Designing a minibinder for a Halococcus phage repressor protein

A tryptophan sits in a loop of the Halococcus phage repressor protein, offering its broad aromatic ring to a binding partner. The surface around it was the target for a 94-residue minibinder.

Target sequence: MDYPILQFLADLDGYWIKPASMCLNLPYGRQAVASHCATLAEHGLVERHTDVAAYRIVEKGRAYLQNELSVEDLRETSDENDKDEDEDGDESG

Starting binder: NALPAGNTSRHELRVIIIANSVYEATYRVLRRRYGPGSYRREPIRIFKAAVPHLRGMPERASRRELREGLRRFFERFLPRDDAEDAADLVVRAQ

Predicted structure:
């Protein structure tokens, strides 16, 4: 489900589209598309418009789609000692 | 304080709302006329074309002007009867 939604939004880069419109082009219902868009927004992969229930892809979402990076792989390195926000006492930063 | 980040003008908001109605109307007309199928590219293509068209319309376009403009717009992509139906659907959704 994430790939079809992210790819749809990437095909419409720069445009705001509603789940009600998106679901017409996807084999999912309106509610399912809306829930997944909200989840993607929570992860910073897409952006929800402040005035309407519409979404568009952002840079992080496109990078995620192209590279398919695992959050856990990045979590492991940044948790210990990413470049230098490593936990040299600050833990992150 | 004059320009908060992320604000959308009234004109741009209207463009977003109407363009999404264009997408939905296109899909309904195509599916009704030609049956269920993979009309993925046509609705997306028409949606993308609708945005600059709507941005070029006067901000105070009347309902009649919107319907006429949309009918002519849709005729570039759809048969005449379908274009009239799609324009009616968009205007009615407003």
């Amino acid at each position: 489900m994430d790939y079809p939604i992210l790819q749809f939004l990437a095909d419409l880069d720069g445009y705001w589209i509603k789940p009600a419109s998106m679901c017409l082009n996807l084999p999912y219902g309106r509610q399912a598309v809306a829930s997944h868009c909200a989840t993607l927004a929570e992860h910073g992969l897409v952006e929800r418009h402040t005035d309407v229930a519409a979404y568009r892809i952002v840079e992080k979402g496109r990078a995620y789609l192209q590279n398919e990076l695992s959050v856990e792989d990045l979590r492991e390195t940044s948790d210990e000692n990413d470049k230098d926000e490593d936990e040299d006492g600050d833990e992150s930063g | 304080n004059a320009l908060p980040a992320g604000n959308t003008s009234r004109h741009e908001l209207r463009v977003i709302i109407i363009a999404n109605s264009v997408y939905e109307a296109t899909y309904r007309v195509l599916r009704r006329r030609y049956g269920p199928g993979s009309y993925r590219r046509e609705p997306i293509r028409i949606f993308k074309a609708a945005v600059p068209h709507l941005r070029g319309m006067p901000e105070r376009a009347s309902r009649r002007e919107l319907r006429e403009g949309l009918r002519r717009f849709f005729e570039r992509f759809l048969p005449r009867d379908d274009a009239e139906d799609a324009a009616d659907l968009v205007v009615r959704a407003q």

All structures and binding effects described here were predicted by a model, and none was measured in an experiment.

In the starting design, the binder's first helix set L13 against target D51, I16 against W16, and I17 against V52. Binder N20 hydrogen-bonded to the target's loop and to S21, while binder Y23, E24 and Y27 lay near target L24. On the second helix, I44, F47, K48 and V51 covered target F8, D11, L12 and Y15. A script chose the changes, and each trial was built on and compared with the best design so far, called the parent.

Trial 1. N20L+F47W ranked far worse than the parent, and the model could not place the binder reliably. Binder N20 had hydrogen-bonded to target S21 and the backbone of W16 and K18, which a leucine side chain cannot do. Tryptophan may also have crowded the spot where binder F47 met target L12 and Y15.

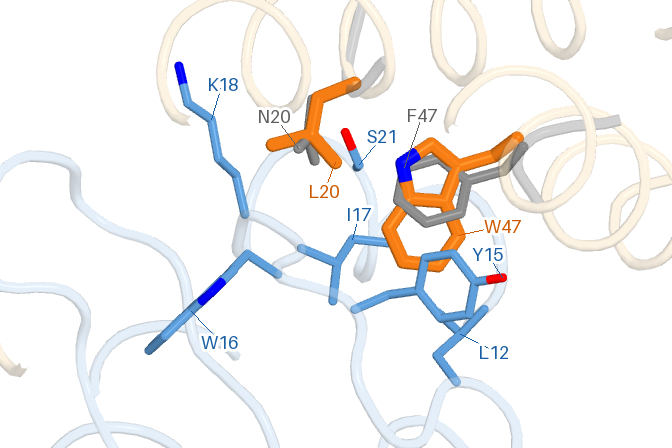
N20L+F47W overlaid on the parent's pose, with old side chains in gray, new ones in orange, and target L12, Y15, W16, I17, K18 and S21 in blue. Each close-up shows one of several predicted models, with close polar atoms joined by dashes; the discussion ignores those that don't recur across predictions.

Trial 2. I16V+V51M was predicted to weaken binding. Binder position 16 still touched target W16, and position 51 still touched target Y15. Valine may cover the tryptophan less fully, and methionine is more flexible than the valine it replaced, but the unchanged contacts offered no clear explanation.

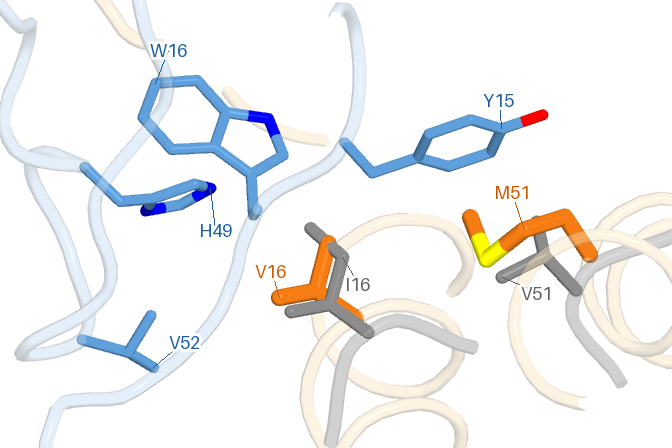
I16V+V51M beside target Y15, W16, H49 and V52.

Trial 3. I44L+F47P came out far behind in the prediction. Leucine kept position 44's contacts with target F8 and L12, but proline at 47 lost L12 and held only Y15. Binder A19 gained contact with Y15, while N20, Y27 and K48 lost some of their interactions. Proline tends to disrupt helices, which could explain such widespread effects.

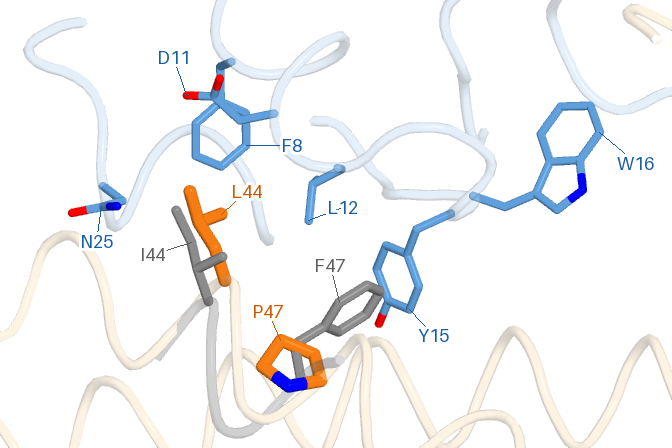
I44L+F47P with target F8, D11, L12 and Y15.

Trial 4. R40K+F47Q made binding much less likely, by the model, and left no dependable pose. Binder R40, in a loop, had only grazed target N25, and lysine preserved its charge. The likelier cause was putting polar glutamine where the F47 ring had rested against target L12 and Y15.

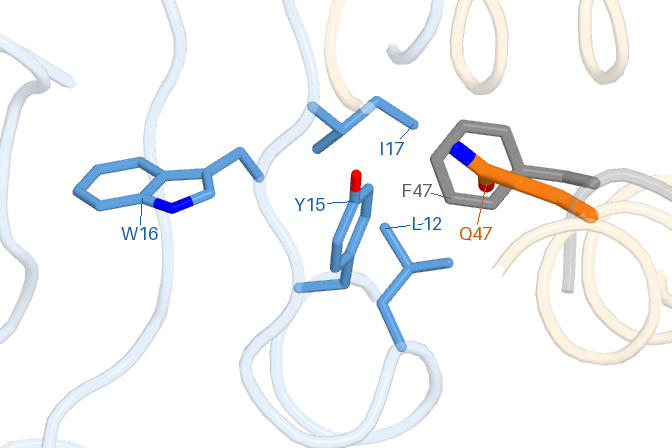
F47Q near target L12, Y15, W16 and I17.

Trial 5. R40E+F47E ranked far worse, with the binder's placement uncertain. One change reversed the charge of the loop residue near target N25, and the other put a carboxylate against target L12 and Y15. Burying a charge on a largely nonpolar surface is costly, though either change could have contributed.

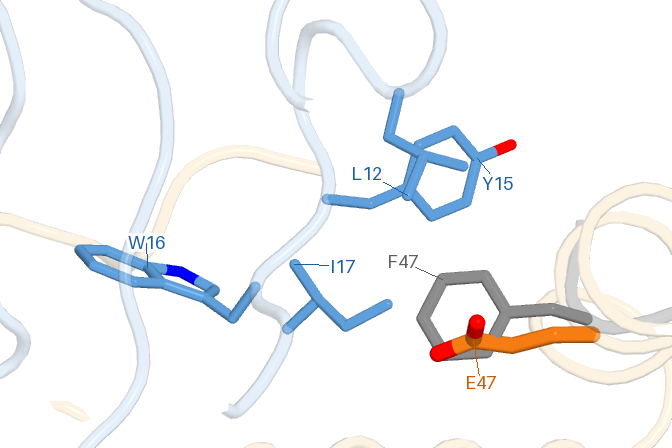
F47E overlaid on the parent's pose, with target L12, Y15, W16 and I17.

Trial 6. I16W+R40Q was predicted to weaken binding greatly. The new tryptophan reached beyond target W16 to Y15 and V52, and the glutamine hydrogen-bonded to the backbone of target N25. These added contacts did not explain the result. Possibly the large ring fitted only with strain.

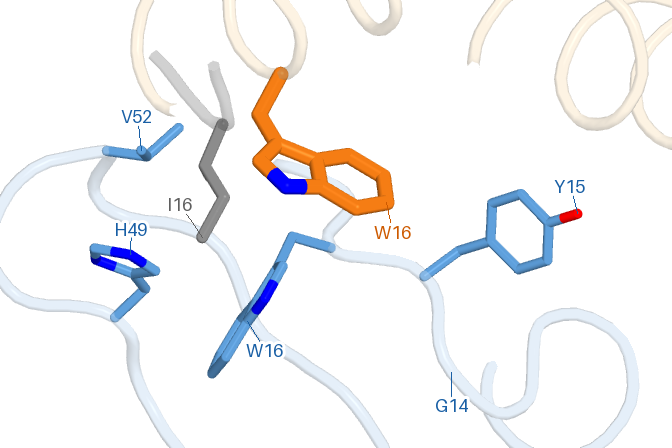
I16W among target G14, Y15, W16, H49 and V52.

Trial 7. N20Q+K48E fell far behind in the prediction, and no trustworthy complex emerged. Glutamine has the same amide as asparagine, but its extra carbon may have misaligned the bonds to the target loop. Binder K48 had donated a hydrogen bond to the backbone of target D11, a role glutamate cannot fill.

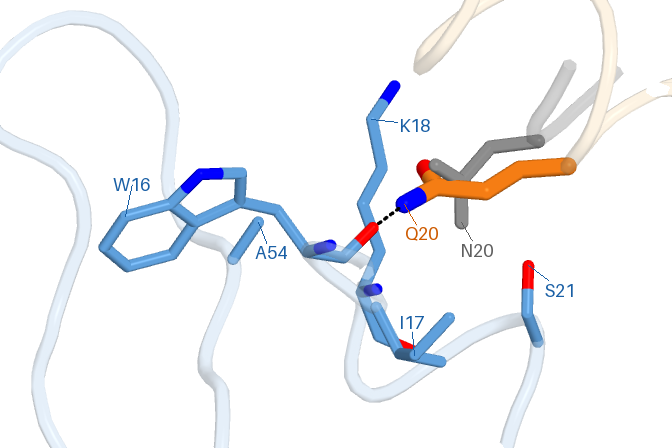
N20Q beside target W16, I17, K18, S21 and A54.

Trial 8. Y23S+Y27F ranked worse. Binder Y23 had lain against target F8, S21 and L24, whereas serine only brushed the last two. Phenylalanine at 27 stayed on target L24 but lost the hydrogen bond to its backbone and the contact with N25. The binder shifted and its I44 reached N25, apparently too little to compensate.

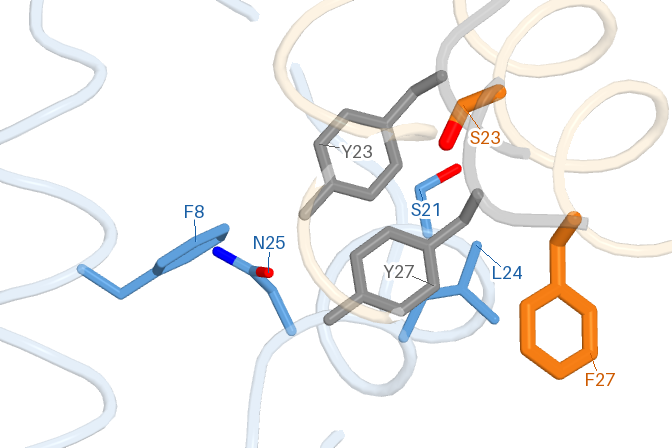
Y23S+Y27F with target F8, S21, L24 and N25.

Trial 9. N20V+Y27V was far less likely to bind, by the model, which found no convincing arrangement. Valine's side chain could replace neither the hydrogen bonds from binder N20 to the target loop nor the one from Y27 to target L24. Valine is also a poor helix former, so the first helix itself may have suffered.

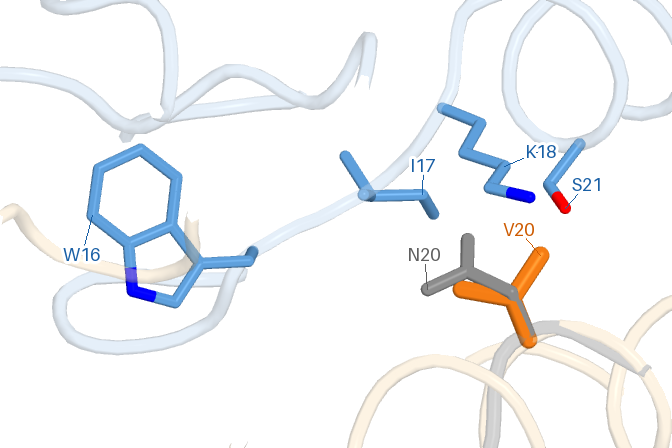
N20V overlaid on the parent's pose, with target W16, I17, K18 and S21.

Trial 10. I16L+R40N ranked far worse. Leucine kept contact with target W16 and added H49 and V52, while position 40 went from grazing target N25 to forming a backbone hydrogen bond with it. As in trial 6, both positions gained contacts, and nothing in those contacts accounted for the drop.

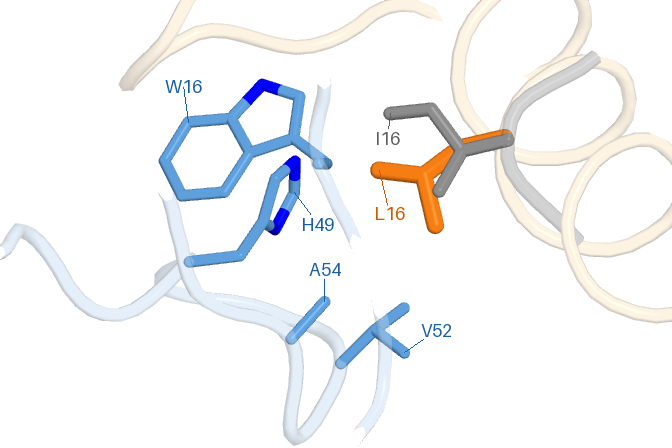
I16L beside target W16, H49, V52 and A54.

Trial 11. N20H+K48V was predicted to weaken binding sharply, leaving the pose unresolved. Histidine can form hydrogen bonds, but its ring probably could not reproduce asparagine's geometry against target W16, K18 and S21. Valine at 48 also lacked the amino group that had reached the backbone of target D11.

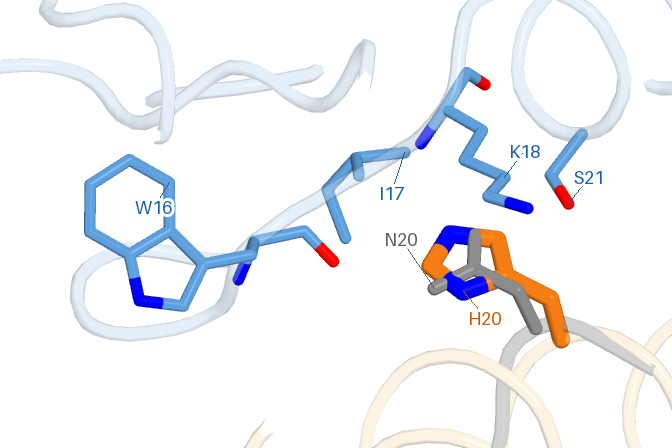
N20H facing target W16, I17, K18 and S21.

Trial 12. I16L+E24A came out behind in the prediction. Leucine again touched target W16, H49 and V52, while alanine gave up the hydrogen bond to target S21 and scarcely reached L24. The setback was smaller than in trial 10, suggesting that alongside I16L, E24A was easier to accommodate than R40N.

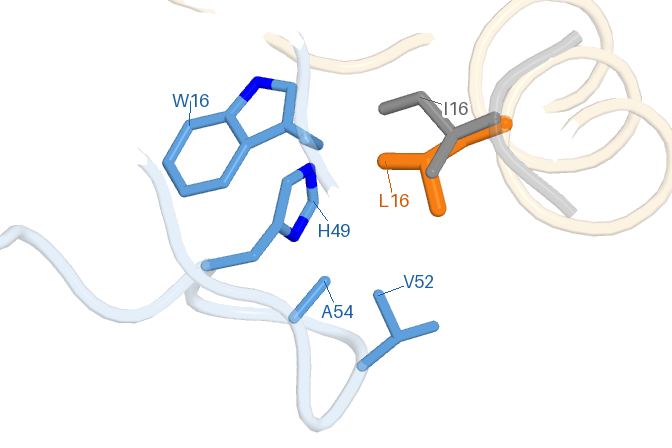
I16L with target W16, H49, V52 and A54 around it.

Trial 13. T8L+E24K ranked better and replaced the starting design as the parent. Binder position 8, in a loop, lost its hydrogen bond and steady contact with target H49. Lysine at 24 still lay against target S21 and L24, without glutamate's hydrogen bond. Both bonds were evidently dispensable. Removing the negative charge may have helped, but the contacts did not explain the gain.

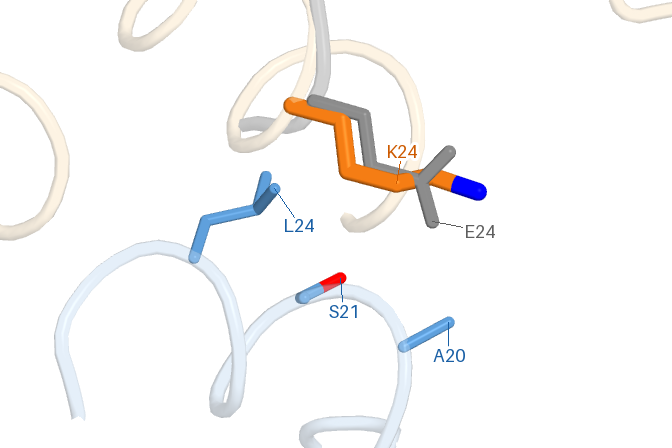
E24K beside target A20, S21 and L24.

Trial 14. L13A+K24G was predicted to strengthen binding, and both changes joined T8L in the new parent. Alanine largely withdrew from target D51 and V52, and glycine left S21 and only skimmed L24. Binder Y23 traded target I17 for L24, and binder S38 gained a hydrogen bond to target N25 as Y27 lost touch with it. Smaller residues may have let their neighbors settle more comfortably.

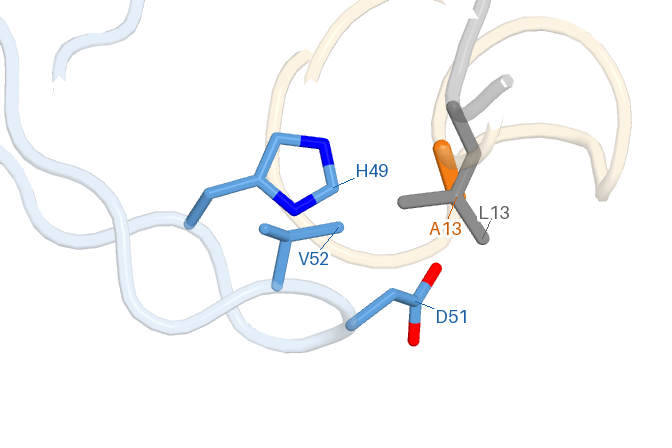
L13A near target H49, D51 and V52.

Trial 15. I17V+K48I ranked worse than this new parent. Valine loosened the contact with target V52. Isoleucine stayed against target L12 and Y15 but lost lysine's hydrogen bond to the D11 backbone. Although binder Y27 regained target N25, S38 and Y39 lost their hydrogen bonds to it, and R40 lost a salt bridge to D11. These polar losses plausibly contributed.

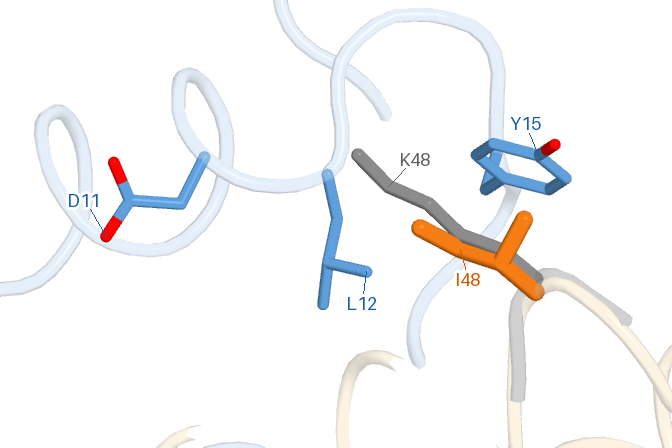
K48I with target D11, L12 and Y15.

Trial 16. N7T+Y27N came out about level in the prediction and was not carried forward. Binder position 7 had no lasting contact with the target in either form. Asparagine at 27 still touched target L24 but lost the bond to its backbone. Binder R31 picked up a hydrogen bond to that same backbone, which may have made up the difference.

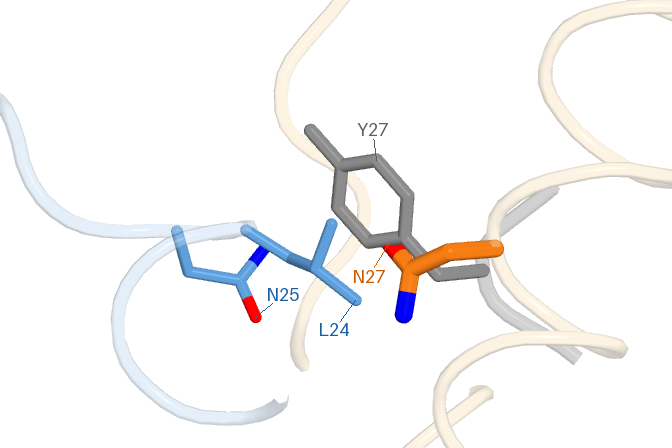
Y27N beside target L24 and N25.

Trial 17. N20L+Y39L left the design much less likely to bind, by the model, with no reliable placement. Binder Y39 had bonded to target N25 through its backbone, which leucine could in principle still do. Suspicion therefore fell more on the loss of the N20 amide, as in trial 1.

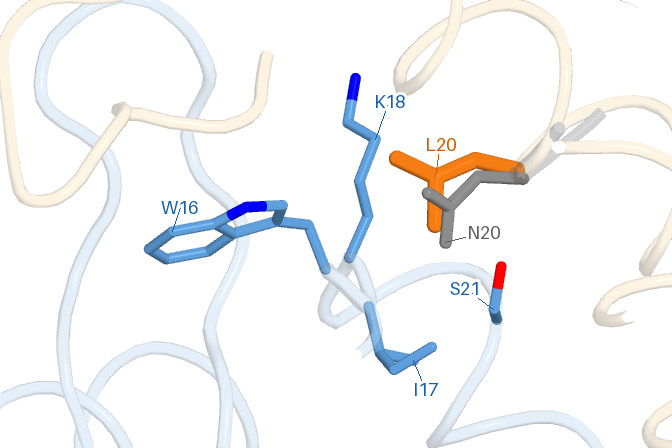
N20L overlaid on the parent's pose, with target W16, I17, K18 and S21.

Trial 18. A13P+I17T ranked about the same, so the parent stayed. Proline made closer contact with target D51, while threonine eased away from V52 and only brushed K18. These small effects may have cancelled. Position 13 lies early in the first helix, where proline is often easier to accept.

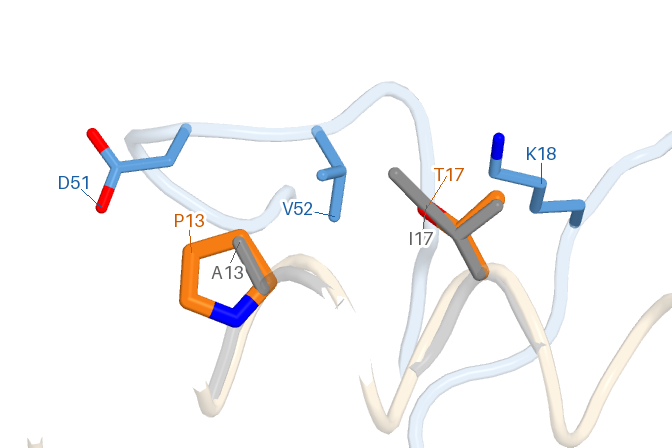
A13P+I17T with the parent overlaid on the new pose, near target K18, D51 and V52.

The best design overall came from trial 14. It carried T8L+L13A+E24G relative to the starting binder and ranked far better than it, with a confidently predicted interface.

Final binder: NALPAGNLSRHEARVIIIANSVYGATYRVLRRRYGPGSYRREPIRIFKAAVPHLRGMPERASRRELREGLRRFFERFLPRDDAEDAADLVVRAQ

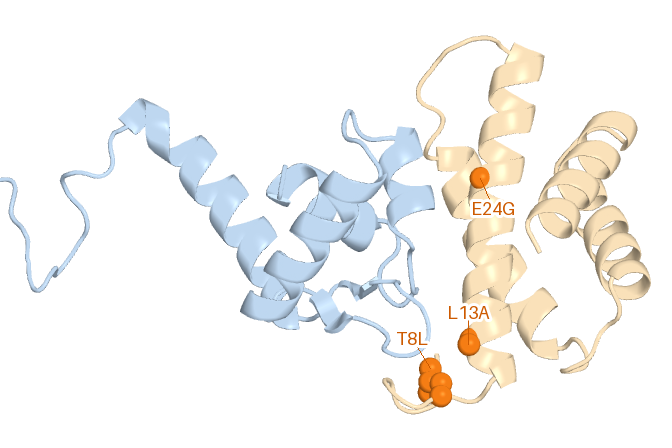
The whole final complex, with the target in pale blue, the binder in pale orange, and side chains that differ from the start as orange spheres.

What did this target want from a binder? Changes always came in pairs, so lessons about single positions are inferences. The predictions most consistently favored asparagine at binder position 20, bonding to target S21 and the backbone of W16 and K18, and phenylalanine at 47, against target L12, Y15 and I17. Every trial replacing either ranked far worse. They also favored isoleucine at 16 against target W16, since trials with valine, leucine or tryptophan there all fell behind.

Around that core, the favored design had an aromatic Y23 across target F8, S21 and L24, nonpolar I44 and V51 on target L12 and Y15, and K48 reaching the backbone of target D11. Its S38, Y39 and R40 loop added polar links to target N25 and D11. Binder positions 17 and 27 seemed more tolerant, accepting threonine and asparagine in their respective pairs.

The predictions favored small residues at binder positions 13 and 24, and did not require a contact from position 8. They argued against longer or nonpolar side chains at 20, against polar, charged, oversized or helix-breaking residues at 47, and against adding bulk merely to touch more of the target.